# Reading a minibinder interface on thiamine diphosphokinase

A leucine in a helix of thiamine diphosphokinase from Lactobacillaceae is the landmark of this target's site, which also takes in neighbouring strands and loops. The starting design, a 69-residue minibinder, lays its third helix across this surface. Every structure and binding outcome described here is computed, not measured.

Target sequence: MATIVNLLVGGPTANYPADLTTIPGPWVGADRGALRLVKRGIQPVMVVGDFDSIDAAELQTVKDALVGAIVVKPDQDHTDTQLAIKSIFEQLQPDEVHLYGATGGRLDHLLANMWLVLDPVFRQWAPQIKLIDKQNSVRFFLPGDYQITKEADKRYLAFVPLMPMHLTLPDEKYQLDAAYNAYPISWASNEFSGNTGHFSFDAGVLAVIQSRDDSMADA

Starting binder sequence: QVIEFLNMSPEERLERLKALLAALSRSEDRSSSSSSSSSRARRRALYQLYIRTQSELNRERARSGDDDQ

Here is the predicted structure of the unmutated complex.
């Protein structure tokens, strides 16, 4: 039985893929993400943060909502996102973490979140982490041979080597045969030919992105 | 007691687990010392059981939604 833990961090609410209350739990919140969960009536199982920047009324509301939750204090060695992911895998041991609120706004936060899995501490969990926003889902892979399934609401498929590798895309709309990537490249705007696609690579970490244009409902 | 818990519905199990986790949180607040190996193991087991139970409930609700279409 696959277990999923959802993690909300502090990125812009405009990039949420859905009303968060419609996404099946459980939830973990980091920093501003924890406050956003509580204000929506979502009771997190774990929070990361010390809530030093909220007023007394907000603090009491948060404390009432957090009865039973694990509280993880910030430390000097990790960003709140890193600490949350590490705490989730070490204490809850889910099969997957679905990370929301990690995109949009500041690019330095986006890069930190996309590169998190390159750190050796977090790389072991790369295949278990999925970034989700309004337009995108991002999966990470370690070397091997894989099949993935097209998400119904996505049109585009991108392969993004994060480290040097030879990449093979045998059955996508645009194919590659052991193409060498010496530096990070986005093989963007590819597509599934059917409902599944295969890929393989020999080293490093690969990000695979399924995406749609923001005007999907208008098209 | 374990058999009785497993015979509960996923919703009932989640409510029982929330109560146990709340009680554990109150006890840990009074202690202020590092948790022992036994206390950490109990907390880990309860949270792992919680996320499994939530996943089971999510799957049951997804199946019911699919059947209703």
């Amino acid at each position: 039985m696959a277990t999923i833990v959802n993690l909300l961090v502090g990125g812009p609410t405009a990039n949420y893929p859905a009303d968060l209350t419609t996404i099946p739990g459980p939830w973990v919140g980091a920093d501003r993400g924890a406050l956003r969960l509580v204000k929506r009536g979502i009771q997190p199982v774990m929070v990361v943060g010390d809530f030093d920047s909220i007023d007394a009324a907000e603090l009491q509301t948060v404390k009432d909502a957090l009865v039973g939750a694990i509280v993880v204090k910030p430390d000097q060695d990790h960003t709140d996102t890193q600490l949350a992911i590490k705490s989730i895998f070490e204490q809850l041991q889910p099969d997957e973490v679905h990370l929301y609120g990690a995109t949009g706004g500041r690019l330095d936060h986006l890069l930190a979140n996309m590169w998190l899995v390159l750190d050796p501490v977090f790389r072991q969990w790369a295949p278990q982490i999925k970034l989700i926003d309004k337009q995108n889902s991002v999966r990470f892979f370690l070397p091997g041979d894989y099949q993935i399934t097209k998400e119904a609401d996505k049109r585009y498929l991108a392969f993004v080597p994060l480290m040097p590798m030879h990449l093979t895309l045998p059955d996508e709309k645009y194919q590659l045969d052991a193409a060498y990537n010496a530096y990070p490249i986005s093989w963007a705007s590819n597509e599934f030919s059917g409902n599944t696609g295969h890929f393989s690579f020999d080293a490093g970490v690969l990000a695979v992105i399924q995406s749609r244009d923001d005007s999907m409902a208008d098209a | 007691q374990v058999i009785e818990f497993l015979n509960m519905s996923p919703e009932e199990r989640l409510e029982r687990l929330k109560a146990l986790l709340a009680a554990l949180s109150r006890s840990e607040d009074r202690s202020s010392s590092s948790s022992s190996s036994s206390s950490r193991a109990r907390r880990r087991a309860l949270y792992q059981l919680y996320i499994r139970t939530q996943s089971e409930l999510n799957r049951e609700r997804a199946r019911s939604g699919d059947d209703d279409q």

At the start, binder Y47, Q48 and I51 gather around that leucine, target L92. Further along the helix, binder Q54 and N58 face the target loop formed by P24, G25 and P26. Each candidate makes one edit to the best design so far.

## 1. Candidate Q54W

What happens when binder Q54, in helix 3, becomes tryptophan?

Prediction: The modelled interface improves greatly. Glutamine lies against target G25 and P26, and tryptophan keeps the same partners. Glycine leaves its backbone exposed and proline offers a nonpolar ring, so a broad, flat indole probably covers them better than a polar amide does. Q54W is carried forward.

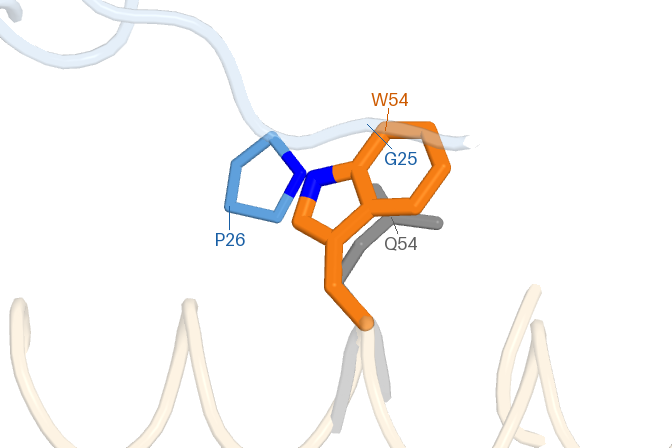
Q54W beside target G25 and P26, with the old side chain gray, the new one orange and the target's residues blue. The close-ups each come from a single predicted structure, whose polar contacts are dashed; the text follows the consensus of the predictions, so the two can differ.

## 2. Candidate Q69N

Does it matter if Q69, the binder's last residue, is shortened to asparagine?

Prediction: The edit is tolerated, with essentially no change. Neither amide makes lasting contact with the target from this terminal loop, which probably explains the indifference. The best design so far keeps Q69.

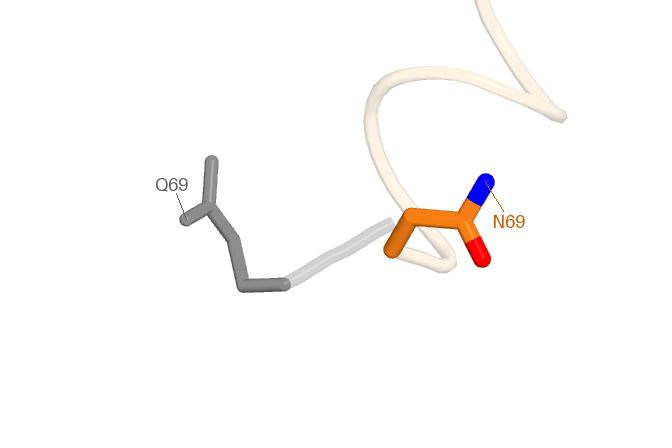
Q69N, with no target residue near enough to be drawn.

## 3. Candidate R44H

How does the design fare with histidine in place of binder R44, in helix 3?

Prediction: The edit is expected to impair binding severely. Histidine rests against target Q91 just as arginine does, and binder K18 even gains a hydrogen bond to target Q43, so the contacts do not explain the loss. Arginine's reach, flexibility or positive charge may matter here. R44 stays.

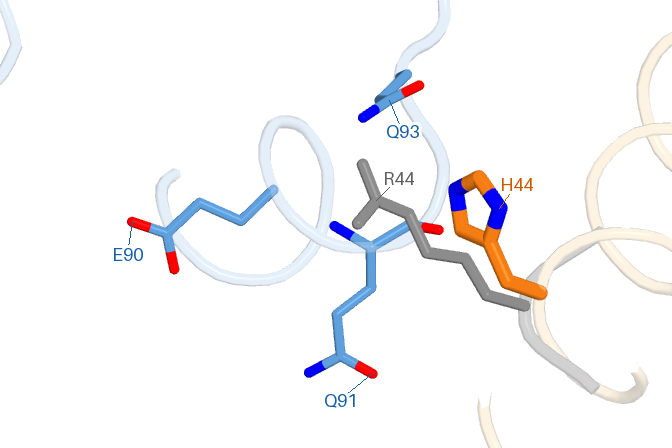
R44H with target E90, Q91 and Q93.

## 4. Candidate N58F

What follows from replacing binder N58, in helix 3, with phenylalanine?

Prediction: The modelled interface deteriorates sharply. Asparagine touches target P24 and hydrogen-bonds to the backbone of G25. The phenylalanine variant cannot be placed reliably on the target, so its contacts are unknown. A plausible cause is the loss of an amide suited to the loop's exposed backbone. The edit is dropped.

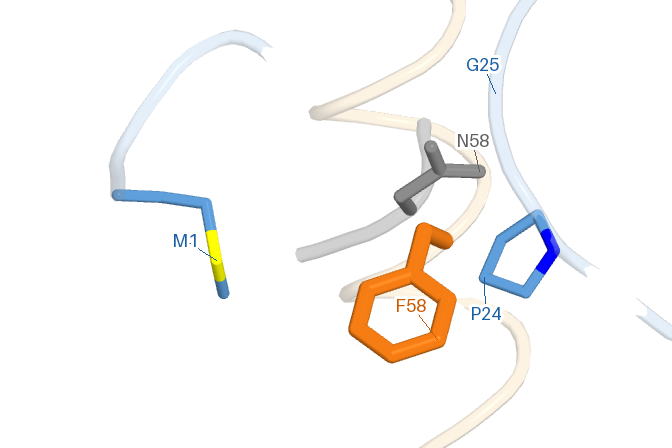
N58F with target M1, P24 and G25.

## 5. Candidate R44W

What is the effect of tryptophan at binder position 44?

Prediction: R44W is predicted to be highly damaging. Arginine lies along target Q91, whereas the variant has no dependable docking arrangement. Histidine and tryptophan differ in size, but both substitute a rigid ring for a flexible, charged chain, which suggests that this polar edge of the site prefers the latter. Arginine is retained.

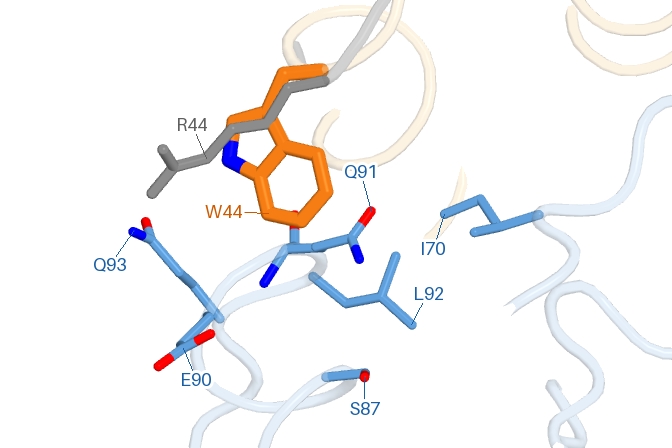
R44W laid onto the earlier design's pose, with target I70, S87, E90, Q91, L92 and Q93.

## 6. Candidate R26Y

How does the design respond when binder R26, in helix 2, becomes tyrosine?

Prediction: Predicted affinity is about the same. Arginine only grazes target V67, and tyrosine has no persistent partner, so there seems to be little at stake. The hydrogen bond from binder K18 to target Q43 appears again, without a net benefit. The edit is not adopted.

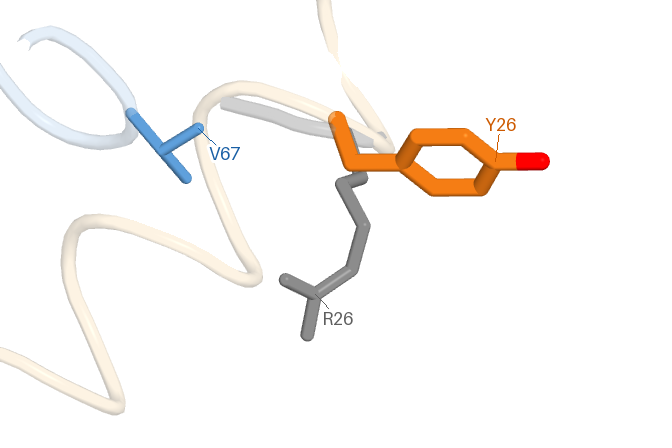
R26Y with target V67.

## 7. Candidate N58W

What does tryptophan do in place of binder N58?

Prediction: Predicted affinity is much lower. Asparagine's contact with target P24 and its hydrogen bond to G25 give way to a complex too uncertain to interpret. Tryptophan can donate a hydrogen bond, but probably not with asparagine's geometry. The residue that suits binder position 54 does not suit this position, just a helical turn away. N58 remains.

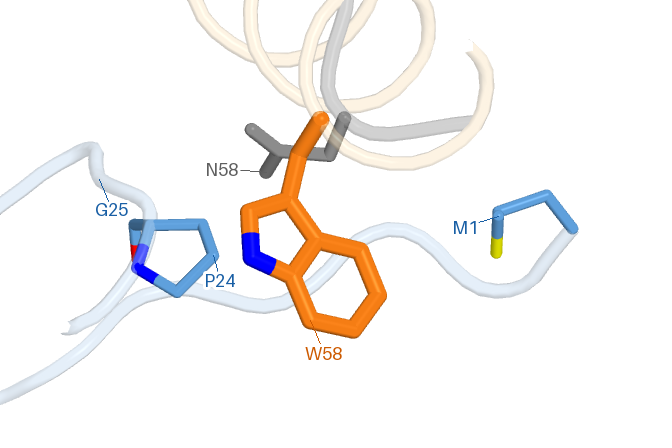
N58W laid onto the earlier design's pose, with target M1, P24 and G25.

## 8. Candidate L21V

What comes of exchanging binder L21, in helix 2, for valine?

Prediction: This conservative edit is predicted to be very damaging. Leucine only brushes target G68, and valine actually sits more firmly against it. Elsewhere, however, binder S55 loses a hydrogen bond to the backbone of target A2. Valine is shorter, branches next to the backbone and favors helices less, so it may disturb how the binder's helices sit together and meet the target. L21 is kept.

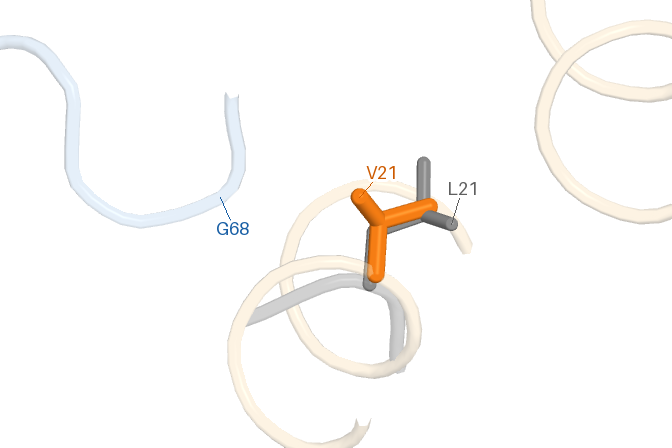
L21V with target G68.

## 9. Candidate Y47I

Where does isoleucine in place of binder Y47, in helix 3, leave the design?

Prediction: The edit is expected to impair binding. Tyrosine touches target V45, G68, I70 and L92 and hydrogen-bonds to the G68 backbone. Isoleucine keeps the packing against G68, I70 and L92 but loses V45 and the hydrogen bond, while binder I51 loses target P94.

Binder K18 and Y50 gain contact with target V67, and K18 bonds to target Q43, yet these gains do not compensate. A short, branched side chain may be unable to span this hydrophobic patch. The edit is set aside.

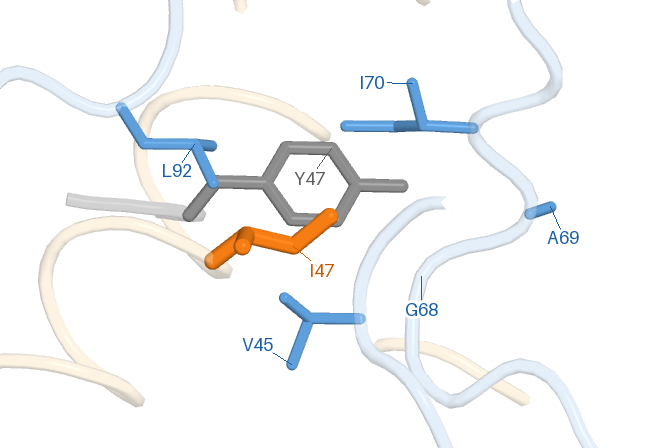
Y47I with target V45, G68, A69, I70 and L92.

## 10. Candidate Y47W

How does the interface respond to tryptophan at binder position 47?

Prediction: The modelled interface deteriorates badly. Tyrosine fits among target V45, G68, I70 and L92, but with tryptophan no trustworthy bound arrangement emerges. The larger, rigid double ring may be too bulky for that space, so hydrophobic character alone seems insufficient. The best design so far is unchanged.

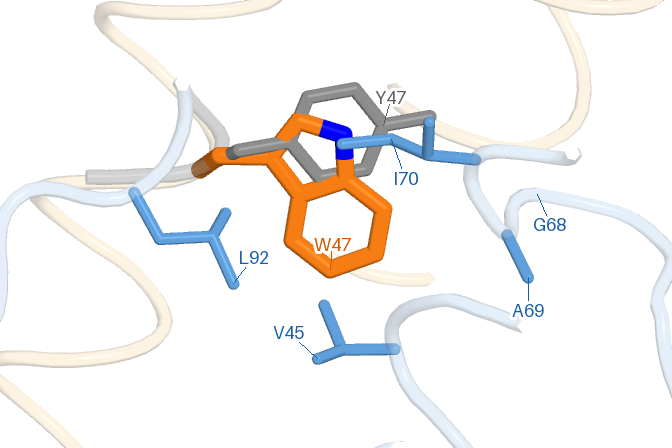
Y47W laid onto the earlier design's pose, with target V45, G68, A69, I70 and L92.

## 11. Candidate N58S

What happens when binder N58 becomes serine?

Prediction: N58S is predicted to impair binding greatly. The variant's placement is uncertain, so nothing can be said to replace asparagine's contacts with target P24 and G25. Because a small polar residue fares poorly, as the large aromatics do, bulk cannot be the whole explanation. The position probably needs asparagine's particular length and hydrogen-bond geometry, and N58 is retained.

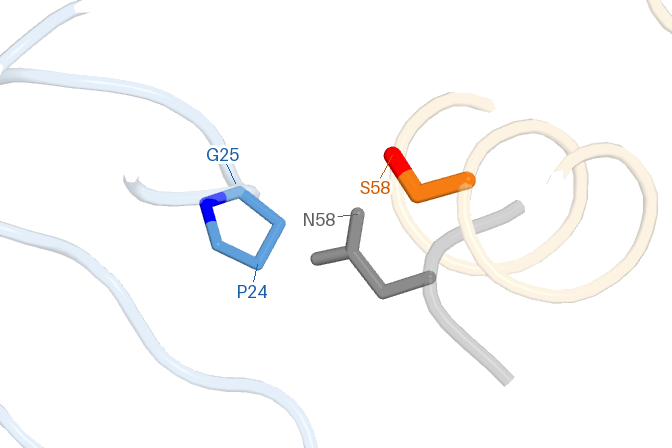
N58S with target P24 and G25.

## 12. Candidate Y47M

What is the result of putting methionine in place of binder Y47?

Prediction: The edit is predicted to be advantageous. Methionine keeps tyrosine's contacts with target V45, G68 and L92, trades I70 for A69, and gives up the hydrogen bond to G68. In helix 2, binder K18 and L21 now meet target V67, and K18 hydrogen-bonds to target Q43.

A slender, flexible, nonpolar chain probably adapts to this patch better than the rings or isoleucine do, and may let helix 2 settle closer. Tyrosine's hydrogen bond is evidently dispensable. Y47M is carried forward alongside Q54W.

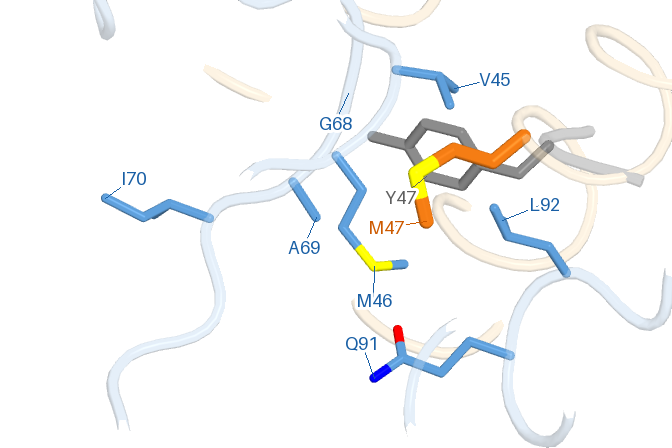
Y47M with target V45, M46, G68, A69, I70, Q91 and L92.

## 13. Candidate M47R

How does arginine compare with the newly adopted binder M47?

Prediction: Predicted affinity is far lower. Methionine nestles among target V45, G68, A69 and L92, while the arginine variant finds no convincing position on the target. Arginine is also long and flexible, but burying its charged tip among nonpolar groups is likely to be costly. M47 stays.

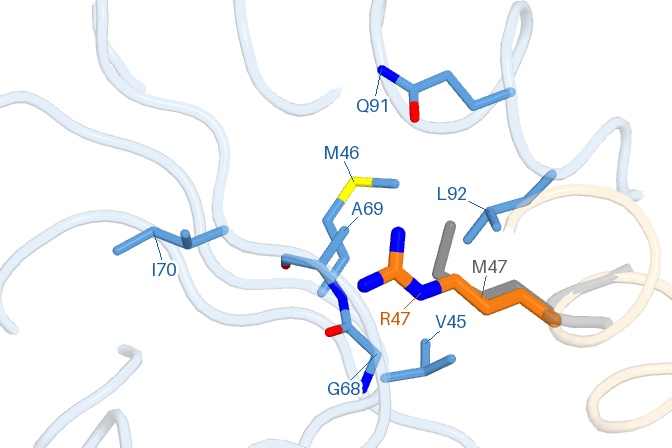
M47R laid onto the earlier design's pose, with target V45, M46, G68, A69, I70, Q91 and L92.

## 14. Candidate A22K

What changes when binder A22, in helix 2, becomes lysine?

Prediction: The modelled interface is about as good as before. Alanine has no regular partner, whereas lysine hydrogen-bonds to the backbones of target D64 and L66, and binder K18 adds packing against target Q43. Such peripheral bonds may barely repay the cost of displacing water and restraining a flexible side chain. The edit is not carried forward.

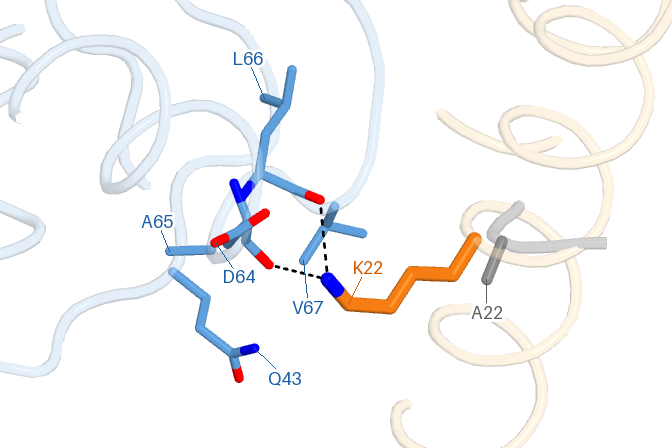
A22K with target Q43, D64, A65, L66 and V67.

## 15. Candidate D68L

What is the effect of leucine in place of binder D68, at the end of helix 3?

Prediction: D68L is predicted to be tolerated, with no real gain or loss. Neither residue engages the target consistently, so exchanging a negative charge for a hydrophobic group probably goes unnoticed at the interface. D68 remains.

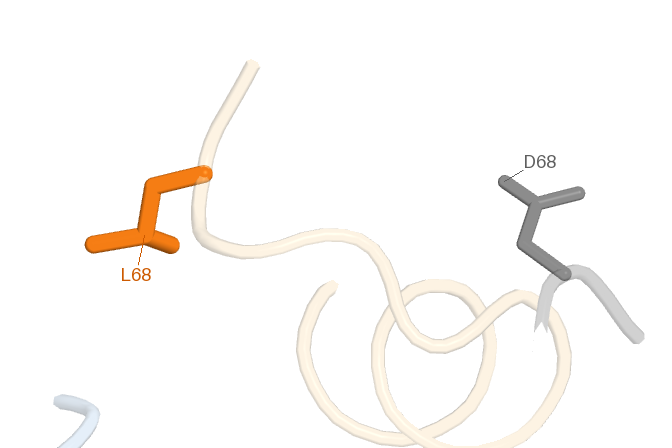
D68L with the old binder laid onto the new pose and no target residue near enough to be drawn.

## 16. Candidate S25I

How does the design fare when binder S25, in helix 2, becomes isoleucine?

Prediction: The modelled interface deteriorates substantially. Serine makes no sustained contact, while isoleucine presses against target G68. Binder K18 and L21 both lose target V67, binder R43 shifts from target A69 to I70, and binder M47 and Q48 pick up packing against target I70 and Q93, respectively. The added bulk may act as a wedge that moves helix 2 off its resting place. S25 is kept.

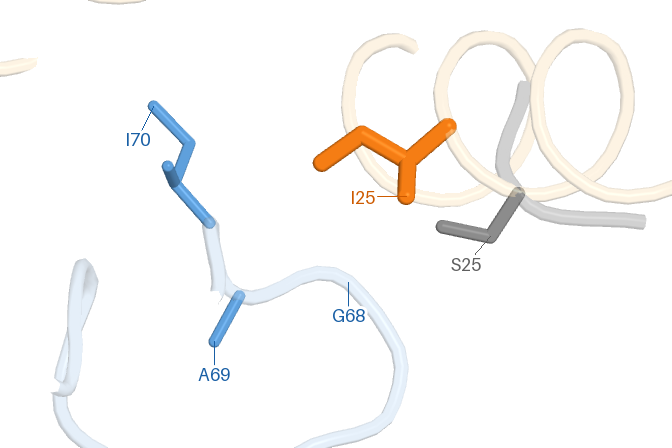
S25I with target G68, A69 and I70.

## The final design and what the target wants

The best design overall is Q54W+Y47M. Its interface is modelled with confidence, and its predicted binding is far better than that of the start.

Final binder sequence: QVIEFLNMSPEERLERLKALLAALSRSEDRSSSSSSSSSRARRRALMQLYIRTWSELNRERARSGDDDQ

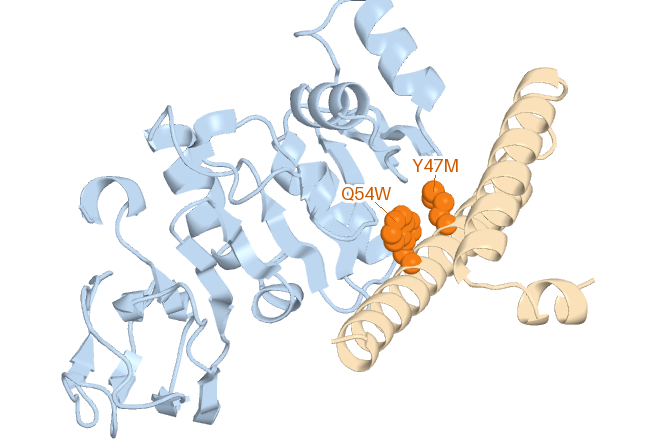
The whole final complex, with the target pale blue, the binder pale orange and the side chains that differ from the start as orange spheres.

The predictions favor a hydrophobic centre on binder helix 3. Position 47 does best with flexible, nonpolar methionine against target V45, G68, A69 and L92, and position 54 with a broad tryptophan ring over target G25 and P26. Between them, binder Y50 covers target V45 and V67, and binder I51 meets target V5, P26, L92 and P94, although neither position is varied here.

Around this centre, the predictions favor specific polar residues: binder N58 for the target G25 backbone and binder R44 beside target Q91. Binder Q48, R52 and S55, also untested, hydrogen-bond to the backbones of target Q91, Q93 and A2, respectively. On helix 2, the preferred arrangement keeps L21 and a small S25, with K18 and L21 resting on target V67.

The edits to avoid, on these predictions, are isoleucine, tryptophan or arginine at binder position 47, aromatic rings at 44, aromatics or serine at 58, valine at 21 and isoleucine at 25. The edits tried at 22, 26, 68 and 69 make little difference, and an added contact is not in itself a sign of better predicted binding.